Engineer: A lone glutamate stands out among the valines and alanines of this site on thiamine-phosphate synthase from Lacticaseibacillus paracasei.

The target sequence is: MNATDLKLYLVTHRYDDNEATFLAKIAAACENSVTMVQLREKMLSTRAYFELAQRVKLITDRYQIPLIIDDRVDICLAVDAAGVHIGDDELPVAMTRQLIGPDKVLGVSTKTVETAVAAVAAGADYLGVGAIFPTQTKANAAVTPIATLKAITAQVAVPVVAIGGVKEANLATFKDTGIAGVAIVSEIMQAPDIAHKVQALRTKLKAVLPNDR

The starting 90-residue minibinder, our first working design, is: SLEDRWEEFRRRLRERLEEAGEEDLLDKLDFAFKYAFDFVLENEDRGVTRDEVREAFEMGLSAVKIPGRNEKKDEVIEELLEIFLDIILR

Folding the sequences together gives this model.
């Protein structure tokens, strides 16, 4: 897995869209060069999620963009997606690695340096760290400080993606943090003009990333 | 206790890195050895072999960035691993 695949990482959310609109949004984002797509569905039956994943994969394959399946190892394998992303409520990292094999991408959500190191040791290929900014939902997400994000990127041997409340307006916050990219949900999925939004995000990310040496 | 042995090892880790002029490795190696220590702790009831603990450390070590890795750093790391195994598994 190449760290540049993480630069602009679309994570989907259906909102009130019918399927045709949902797929058209993903296609527009891919056409304008998001670098990775995660299909994230929490409420679908297994069959419905599988069928949706097949349709999304046709789109992501057309643009040669990796598709990551949220949570569902079985669906990742069934549609031959590039990999899976898991959080705290899913199978242990090592078990997930065993099930998907050595070649599929494994992303893991973490919030501390200790758990980040443990996830990588157990087989994670990249980490998601967040929520970095408050969610639009009023009450509740614990915010991960920028100092913690920087501590994680400094210690772990795999690329790190920042997630949670990330928007065009706050991308400058990530300068010199050591992240490989950002994961974005509503700023892209609810944009009135997805093509323009993705282009703007990519331009601003060039100024913020990379912090290599 | 295993926790007493862990704290004894952490003192040796700090001392040896200071002696070698490799203090910049402290946090990274502390995290890598902590991974191996947690493996021992999680398997305390059934026991672990020296080889299993070495493998757990190698997994932890692969997870952290080691800046400017060279033969001297590798020798210090291997020396520390032997100290760890001797203290934790005695």
């Amino acid at each position: 897995m190449n760290a540049t695949d993480l630069k602009l990482y679309l994570v989907t959310h259906r909102y009130d869209d019918n399927e045709a609109t949902f797929l058209a949004k993903i296609a527009a984002a891919c056409e304008n060069s998001v670098t990775m797509v995660q299909l994230r569905e929490k409420m679908l039956s297994t069959r419905a999620y599988f069928e949706l994943a097949q349709r999304v994969k046709l789109i992501t394959d057309r643009y040669q963009i990796p598709l990551i399946i949220d949570d569902r190892v079985d669906i990742c394998l069934a549609v031959d997606a590039a990999g899976v992303h898991i959080g705290d409520d899913e199978l242990p990292v090592a078990m997930t690695r065993q099930l998907i094999g050595p070649d599929k991408v494994l992303g893991v959500s973490t919030k501390t340096v200790e758990t980040a190191v443990a996830a990588v040791a157990a087989g994670a290929d990249y980490l998601g760290v967040g929520a970095i900014f408050p969610t639009q939902t009023k009450a509740n997400a614990a915010v991960t400080p920028i100092a913690t994000l920087k501590a994680i990127t400094a210690q772990v041997a795999v690329p790190v993606v920042a997630i949670g409340g990330v928007k065009e307006a706050n991308l400058a916050t990530f300068k010199d943090t050591g992240i490989a990219g950002v994961a974005i949900v509503s700023e892209i999925m609810q944009a009135p003009d997805i093509a323009h939004k993705v282009q703007a995000l990519r331009t601003k990310l060039k100024a913020v990333l990379p912090n290599d040496r | 206790s295993l926790e007493d042995r862990w704290e004894e090892f952490r003192r040796r880790l700090r001392e040896r890195l200071e002696e070698a002029g490799e203090e910049d490795l402290l946090d990274k190696l502390d995290f890598a050895f902590k991974y191996a220590f947690d493996f021992v702790l999680e398997n305390e009831d059934r026991g672990v072999t020296r080889d299993e603990v070495r493998e757990a450390f190698e997994m932890g070590l692969s997870a952290v960035k080691i800046p400017g890795r060279n033969e001297k750093k590798d020798e210090v790391i291997e020396e520390l691993l032997e100290i760890f195994l001797d203290i934790i598994l005695r």

How do they meet?

Analyst: The binder's second and third helices and a following loop cover two target stretches, Val113 to Ala121 and Thr153 to Ala157. That glutamate is Glu114. Structures and outcomes alike are computed, with no affinity measurements behind them.

Engineer: Take binder substitutions Phe31 to Tyr, Tyr35 to Phe and Lys65 to Val. Which binds more tightly, mutant or working design?

Analyst: The working design, by a wide predicted margin. Its Phe31 and Tyr35 lie against the target helix bearing Glu114, while Lys65, in the loop, hydrogen-bonds to the backbone of target Thr153 and Gln155. The mutant cannot be placed reliably, and no single substitution can be blamed.

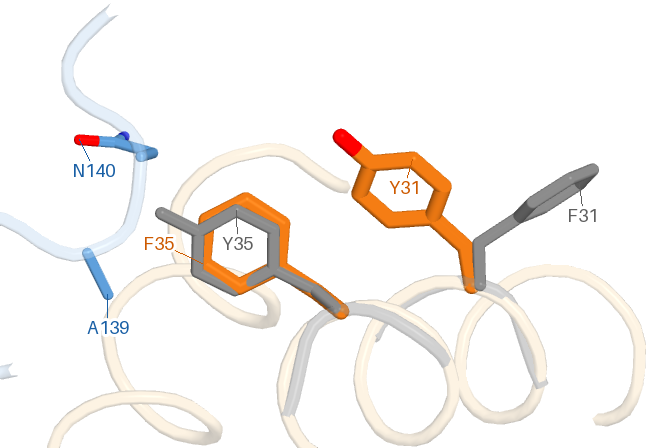
Tyr35 to Phe and Phe31 to Tyr near target Ala139 and Asn140, with the old binder overlaid on the new pose, old side chains gray, new ones orange and target residues blue. Each close-up shows one of several predicted models, with close polar atoms joined by dashes; the text counts only contacts that most of the models share.

Engineer: I need something at least as good as the working design. Does Lys28 to Arg with Met59 to Ala qualify?

Analyst: Yes, it is predicted to match, though it is not kept. Arg28, on the second helix, retains the hydrogen bond to target Ala154 but loses the one to Gln155. Ala59, on the third, only grazes target Ala121. Neither diminished contact seems essential.

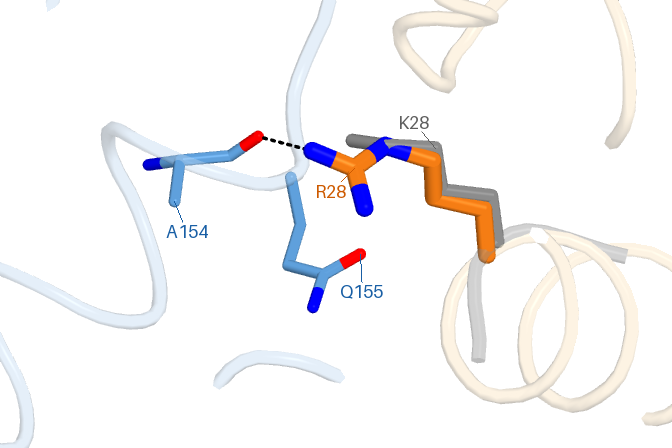
Lys28 to Arg beside target Ala154 and Gln155.

Engineer: How does Gly60 to Ala change affinity?

Analyst: It is predicted to lower it. Either residue just brushes target Val117 and Ala121, but binder Ala63 loses its packing against Val117, even as Lys65 reaches target Ala157. The added methyl may shift how the third helix sits.

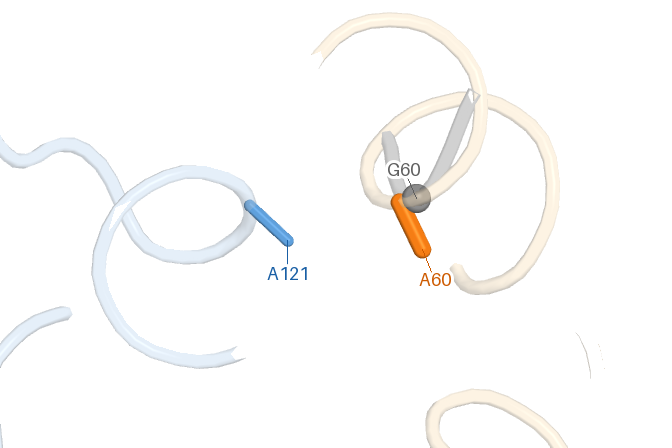
Gly60 to Ala beside target Ala121.

Engineer: Is a mutant with Phe31 to Tyr, Lys34 to Asn and Asp38 to Asn better, worse or the same?

Analyst: Far worse in the predictions, with no dependable binding geometry. It removes Lys34's salt bridge to target Glu114 and adds a hydroxyl to a ring nestled against target Val113 and Val117. Either could be costly.

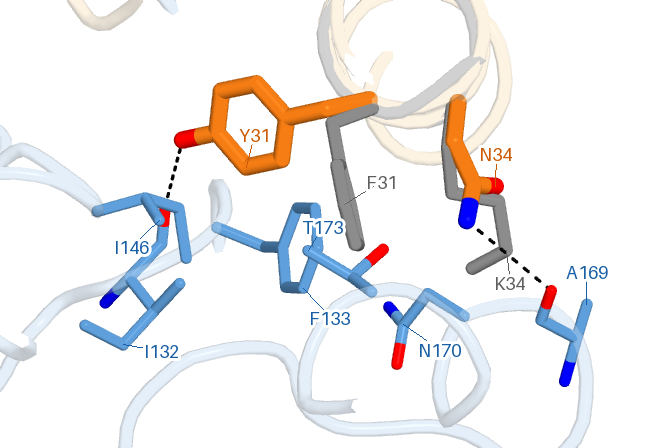
Phe31 to Tyr and Lys34 to Asn, with the old binder overlaid on the new pose, near target Ile132, Phe133 and Asn170.

Engineer: Compare Tyr35 to Phe plus Ala63 to Ser with the working design. Which binds more tightly?

Analyst: The working design is predicted to, by far. Its Ala63 tucks against target Val117, Val120 and Ala121 and shares a backbone hydrogen bond with Ala157. A polar hydroxyl may suit that greasy spot poorly, but the mutant's placement is uncertain and Tyr35 changes too.

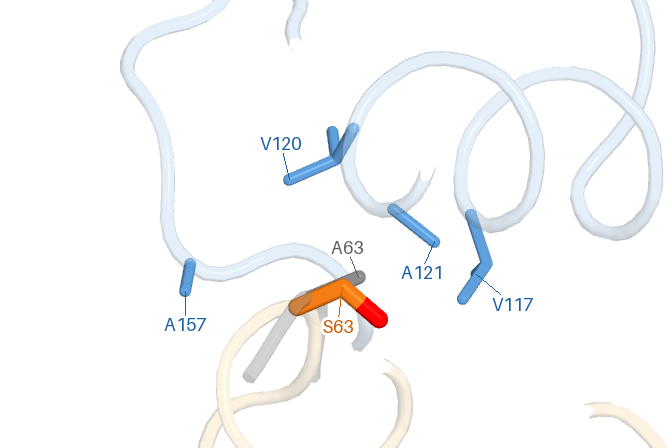
Ala63 to Ser among target Val117, Val120, Ala121 and Ala157.

Engineer: Does Met59 to Lys at least equal the working design?

Analyst: Yes, it slightly surpasses it in the predictions and becomes the working design. Both side chains rest on target Ala121, so the contacts do not explain the gain.

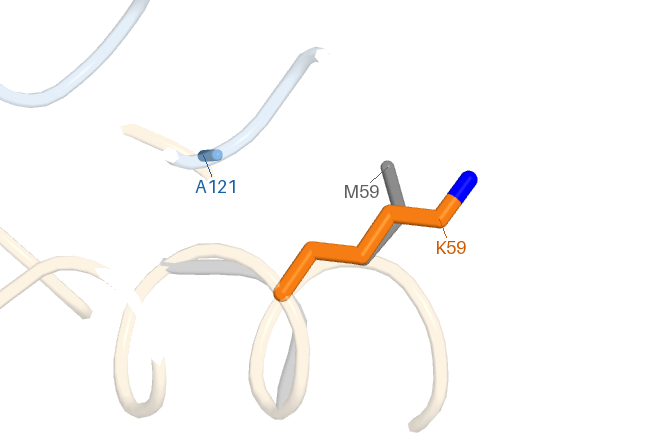
Met59 to Lys beside target Ala121.

Engineer: What do Lys34 to Ser, Lys59 to Met and Val64 to Lys together do to affinity?

Analyst: They are expected to lower it sharply, and no trustworthy pose emerges. Serine cannot keep the salt bridge to target Glu114, and a charge replaces the loop valine that leans on target Val117. Those plausibly matter more than the return to methionine.

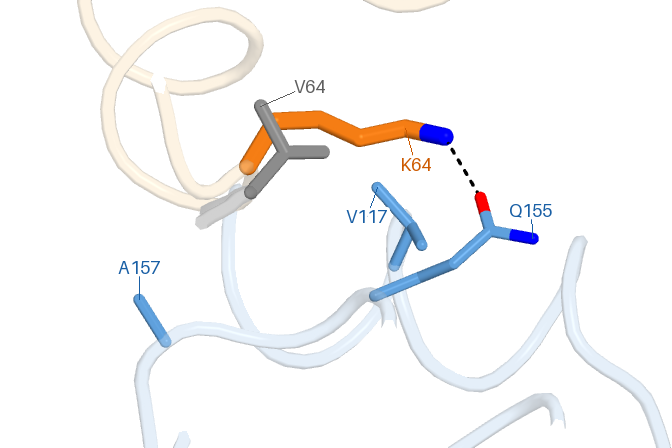
Val64 to Lys near target Val117, Gln155 and Ala157.

Engineer: Is Lys28 to Pro with Lys59 to Ala better, worse or the same?

Analyst: Better, as modelled, and both carry forward. Pro28 gives up the hydrogen bonds to target Ala154 and Gln155, while binder Lys65 gains packing against Gln155. Ala59 still meets target Ala121. Removing the long lysine at 28 may let the loop settle closer, though this mutant does not separate the substitutions.

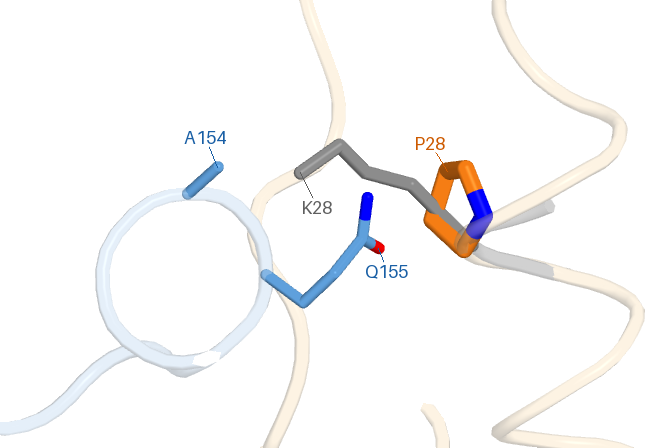
Lys28 to Pro beside target Ala154 and Gln155.

Engineer: Which binds more tightly, this working design or a mutant with Gly60 to Ala and Asp74 to Arg?

Analyst: Neither; they are predicted to be equivalent, so the working design stays. Binder Ala63 again loses contact with target Val117, and position 74, on the fourth helix, makes no lasting target contact. Why Ala60 is tolerated here is unclear.

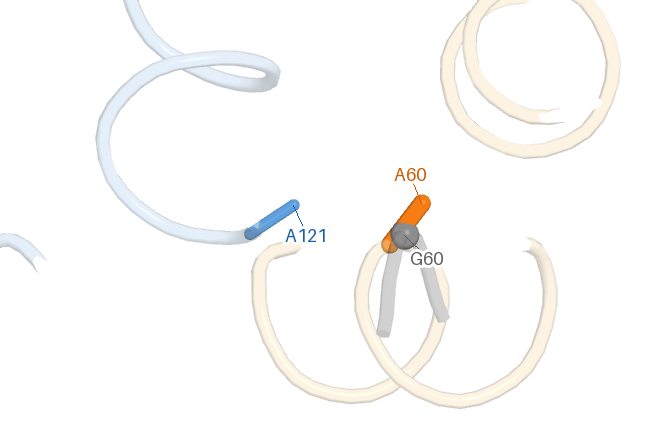
Gly60 to Ala next to target Ala121.

Engineer: Does Ala59 to Lys alone clear the working design's bar?

Analyst: Yes, it matches in predicted binding, and Ala59 stays. Lysine also contacts target Ala121, while binder Lys65 loses its packing against target Gln155. The tie suggests that Pro28 drives the earlier gain, and that this packing alone does not explain it.

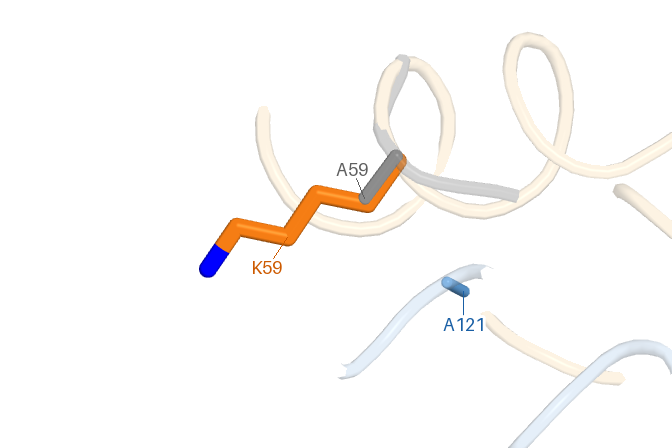
Ala59 to Lys beside target Ala121.

Engineer: How does Lys34 to Arg with Lys65 to Leu change affinity?

Analyst: Predicted affinity falls steeply, leaving no convincing pose. Arginine keeps the charge that pairs with target Glu114, though in a different shape. Leucine has no amine to offer the backbone of target Thr153. I suspect the leucine, but neither is tried alone.

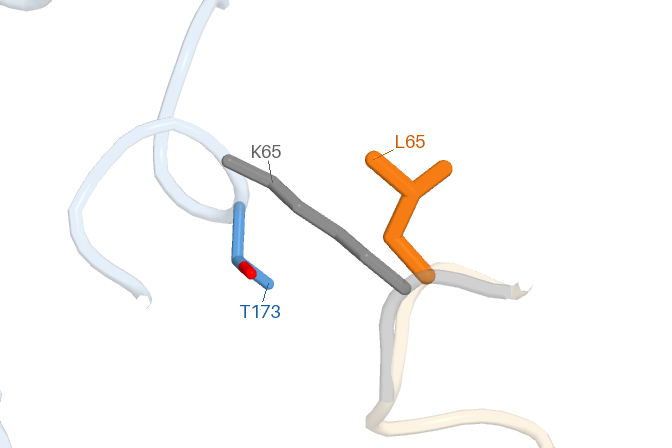
Lys65 to Leu, with the old binder overlaid on the new pose, near target Thr173.

Engineer: Is Asp30 to Glu better, worse or the same?

Analyst: About the same, by prediction, and it is not adopted. Neither acid at this second-helix position steadily engages the target. Binder Lys65 loses its packing against target Gln155, again without apparent cost.

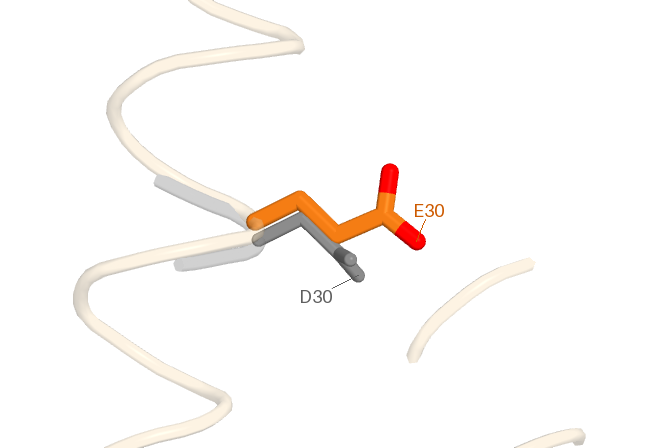
Asp30 to Glu, with no target residue near enough to draw.

Engineer: Compare Phe31 to His plus Ala59 to Phe with the working design. Which holds tighter?

Analyst: The predictions favor the working design. His31 keeps contact with target Val113, Val117 and Gln155 but not Glu114, and bulky Phe59 only skims target Ala121. Histidine may be too polar for the valines, or phenylalanine may fit poorly at 59.

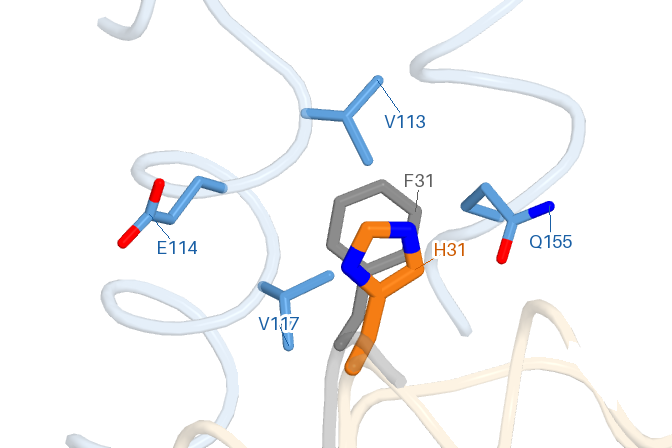
Phe31 to His among target Val113, Glu114, Val117 and Gln155.

Engineer: Is Tyr35 to Phe alone at least as good as the working design?

Analyst: No, it is predicted to fall short. The ring still lies on target Ala118 and Ala121, but binder Ala59 loses its hold on Ala121. The hydroxyl appears to matter, though no hydrogen bond to the target explains why.

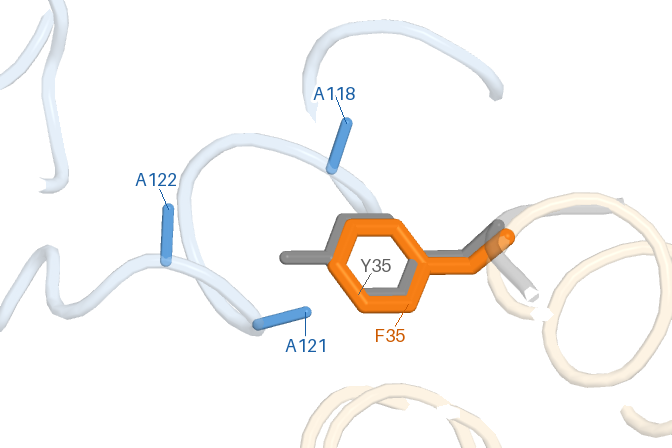
Tyr35 to Phe beside target Ala118, Ala121 and Ala122.

Engineer: How do Asp27 to Ile, Phe31 to Leu and Asp38 to Asn change affinity?

Analyst: They are predicted to raise it, and all three second-helix substitutions are kept. Ile27 presses against target Gln155, which aspartate hardly reaches. Leu31 preserves contact with target Val113, Val117 and Gln155. Asn38 replaces a negative charge near target Glu114 with a hydrogen bond to it. Added packing and relieved repulsion could both help, but their shares are unknown.

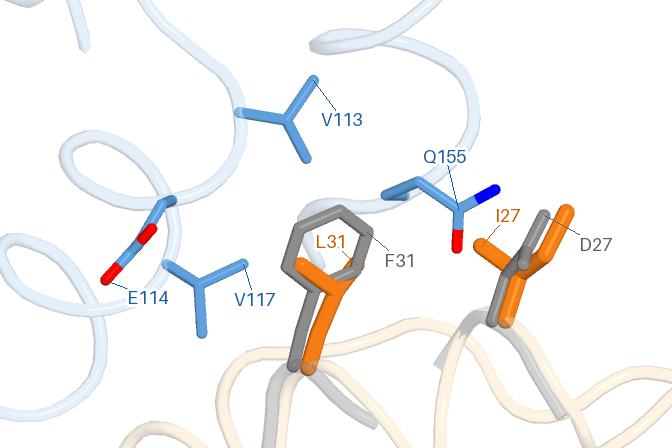
Phe31 to Leu and Asp27 to Ile near target Val113, Glu114, Val117 and Gln155.

Engineer: Which design is best overall?

Analyst: That one, predicted to bind far better than the start. It carries Ile27, Pro28, Leu31, Asn38 and Ala59.

Its sequence is: SLEDRWEEFRRRLRERLEEAGEEDLLIPLDLAFKYAFNFVLENEDRGVTRDEVREAFEAGLSAVKIPGRNEKKDEVIEELLEIFLDIILR

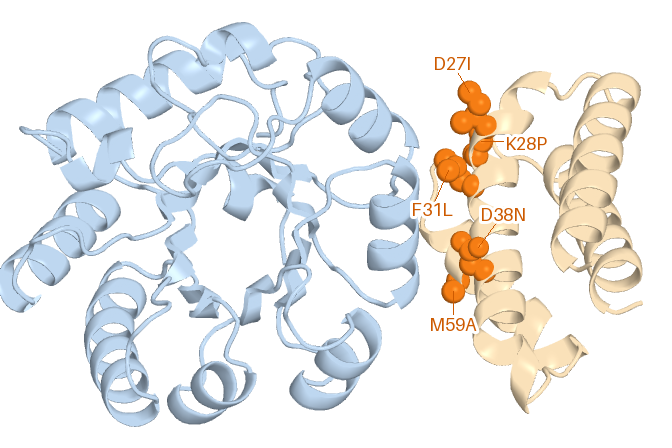
The final complex, with the target pale blue, the binder pale orange and side chains that differ from the start as orange spheres.

Engineer: What does this target want from a binder?

Analyst: The predictions favor nonpolar contact with its valines and alanines: leucine or phenylalanine at binder position 31, tyrosine rather than phenylalanine at 35, a small alanine at 63 and valine at 64. Around target Glu114 they favor Lys34 and a neutral hydrogen-bond donor at 38. Near target Gln155 they favor isoleucine at 27, proline at 28 and Lys65 bonding to the target backbone. Position 59 accepts alanine, lysine or methionine, and glycine is the safer choice at 60.

They disfavor added polarity at 31, 63 or 64 and replacing Lys34 or Lys65, although those warnings all come from combined substitutions.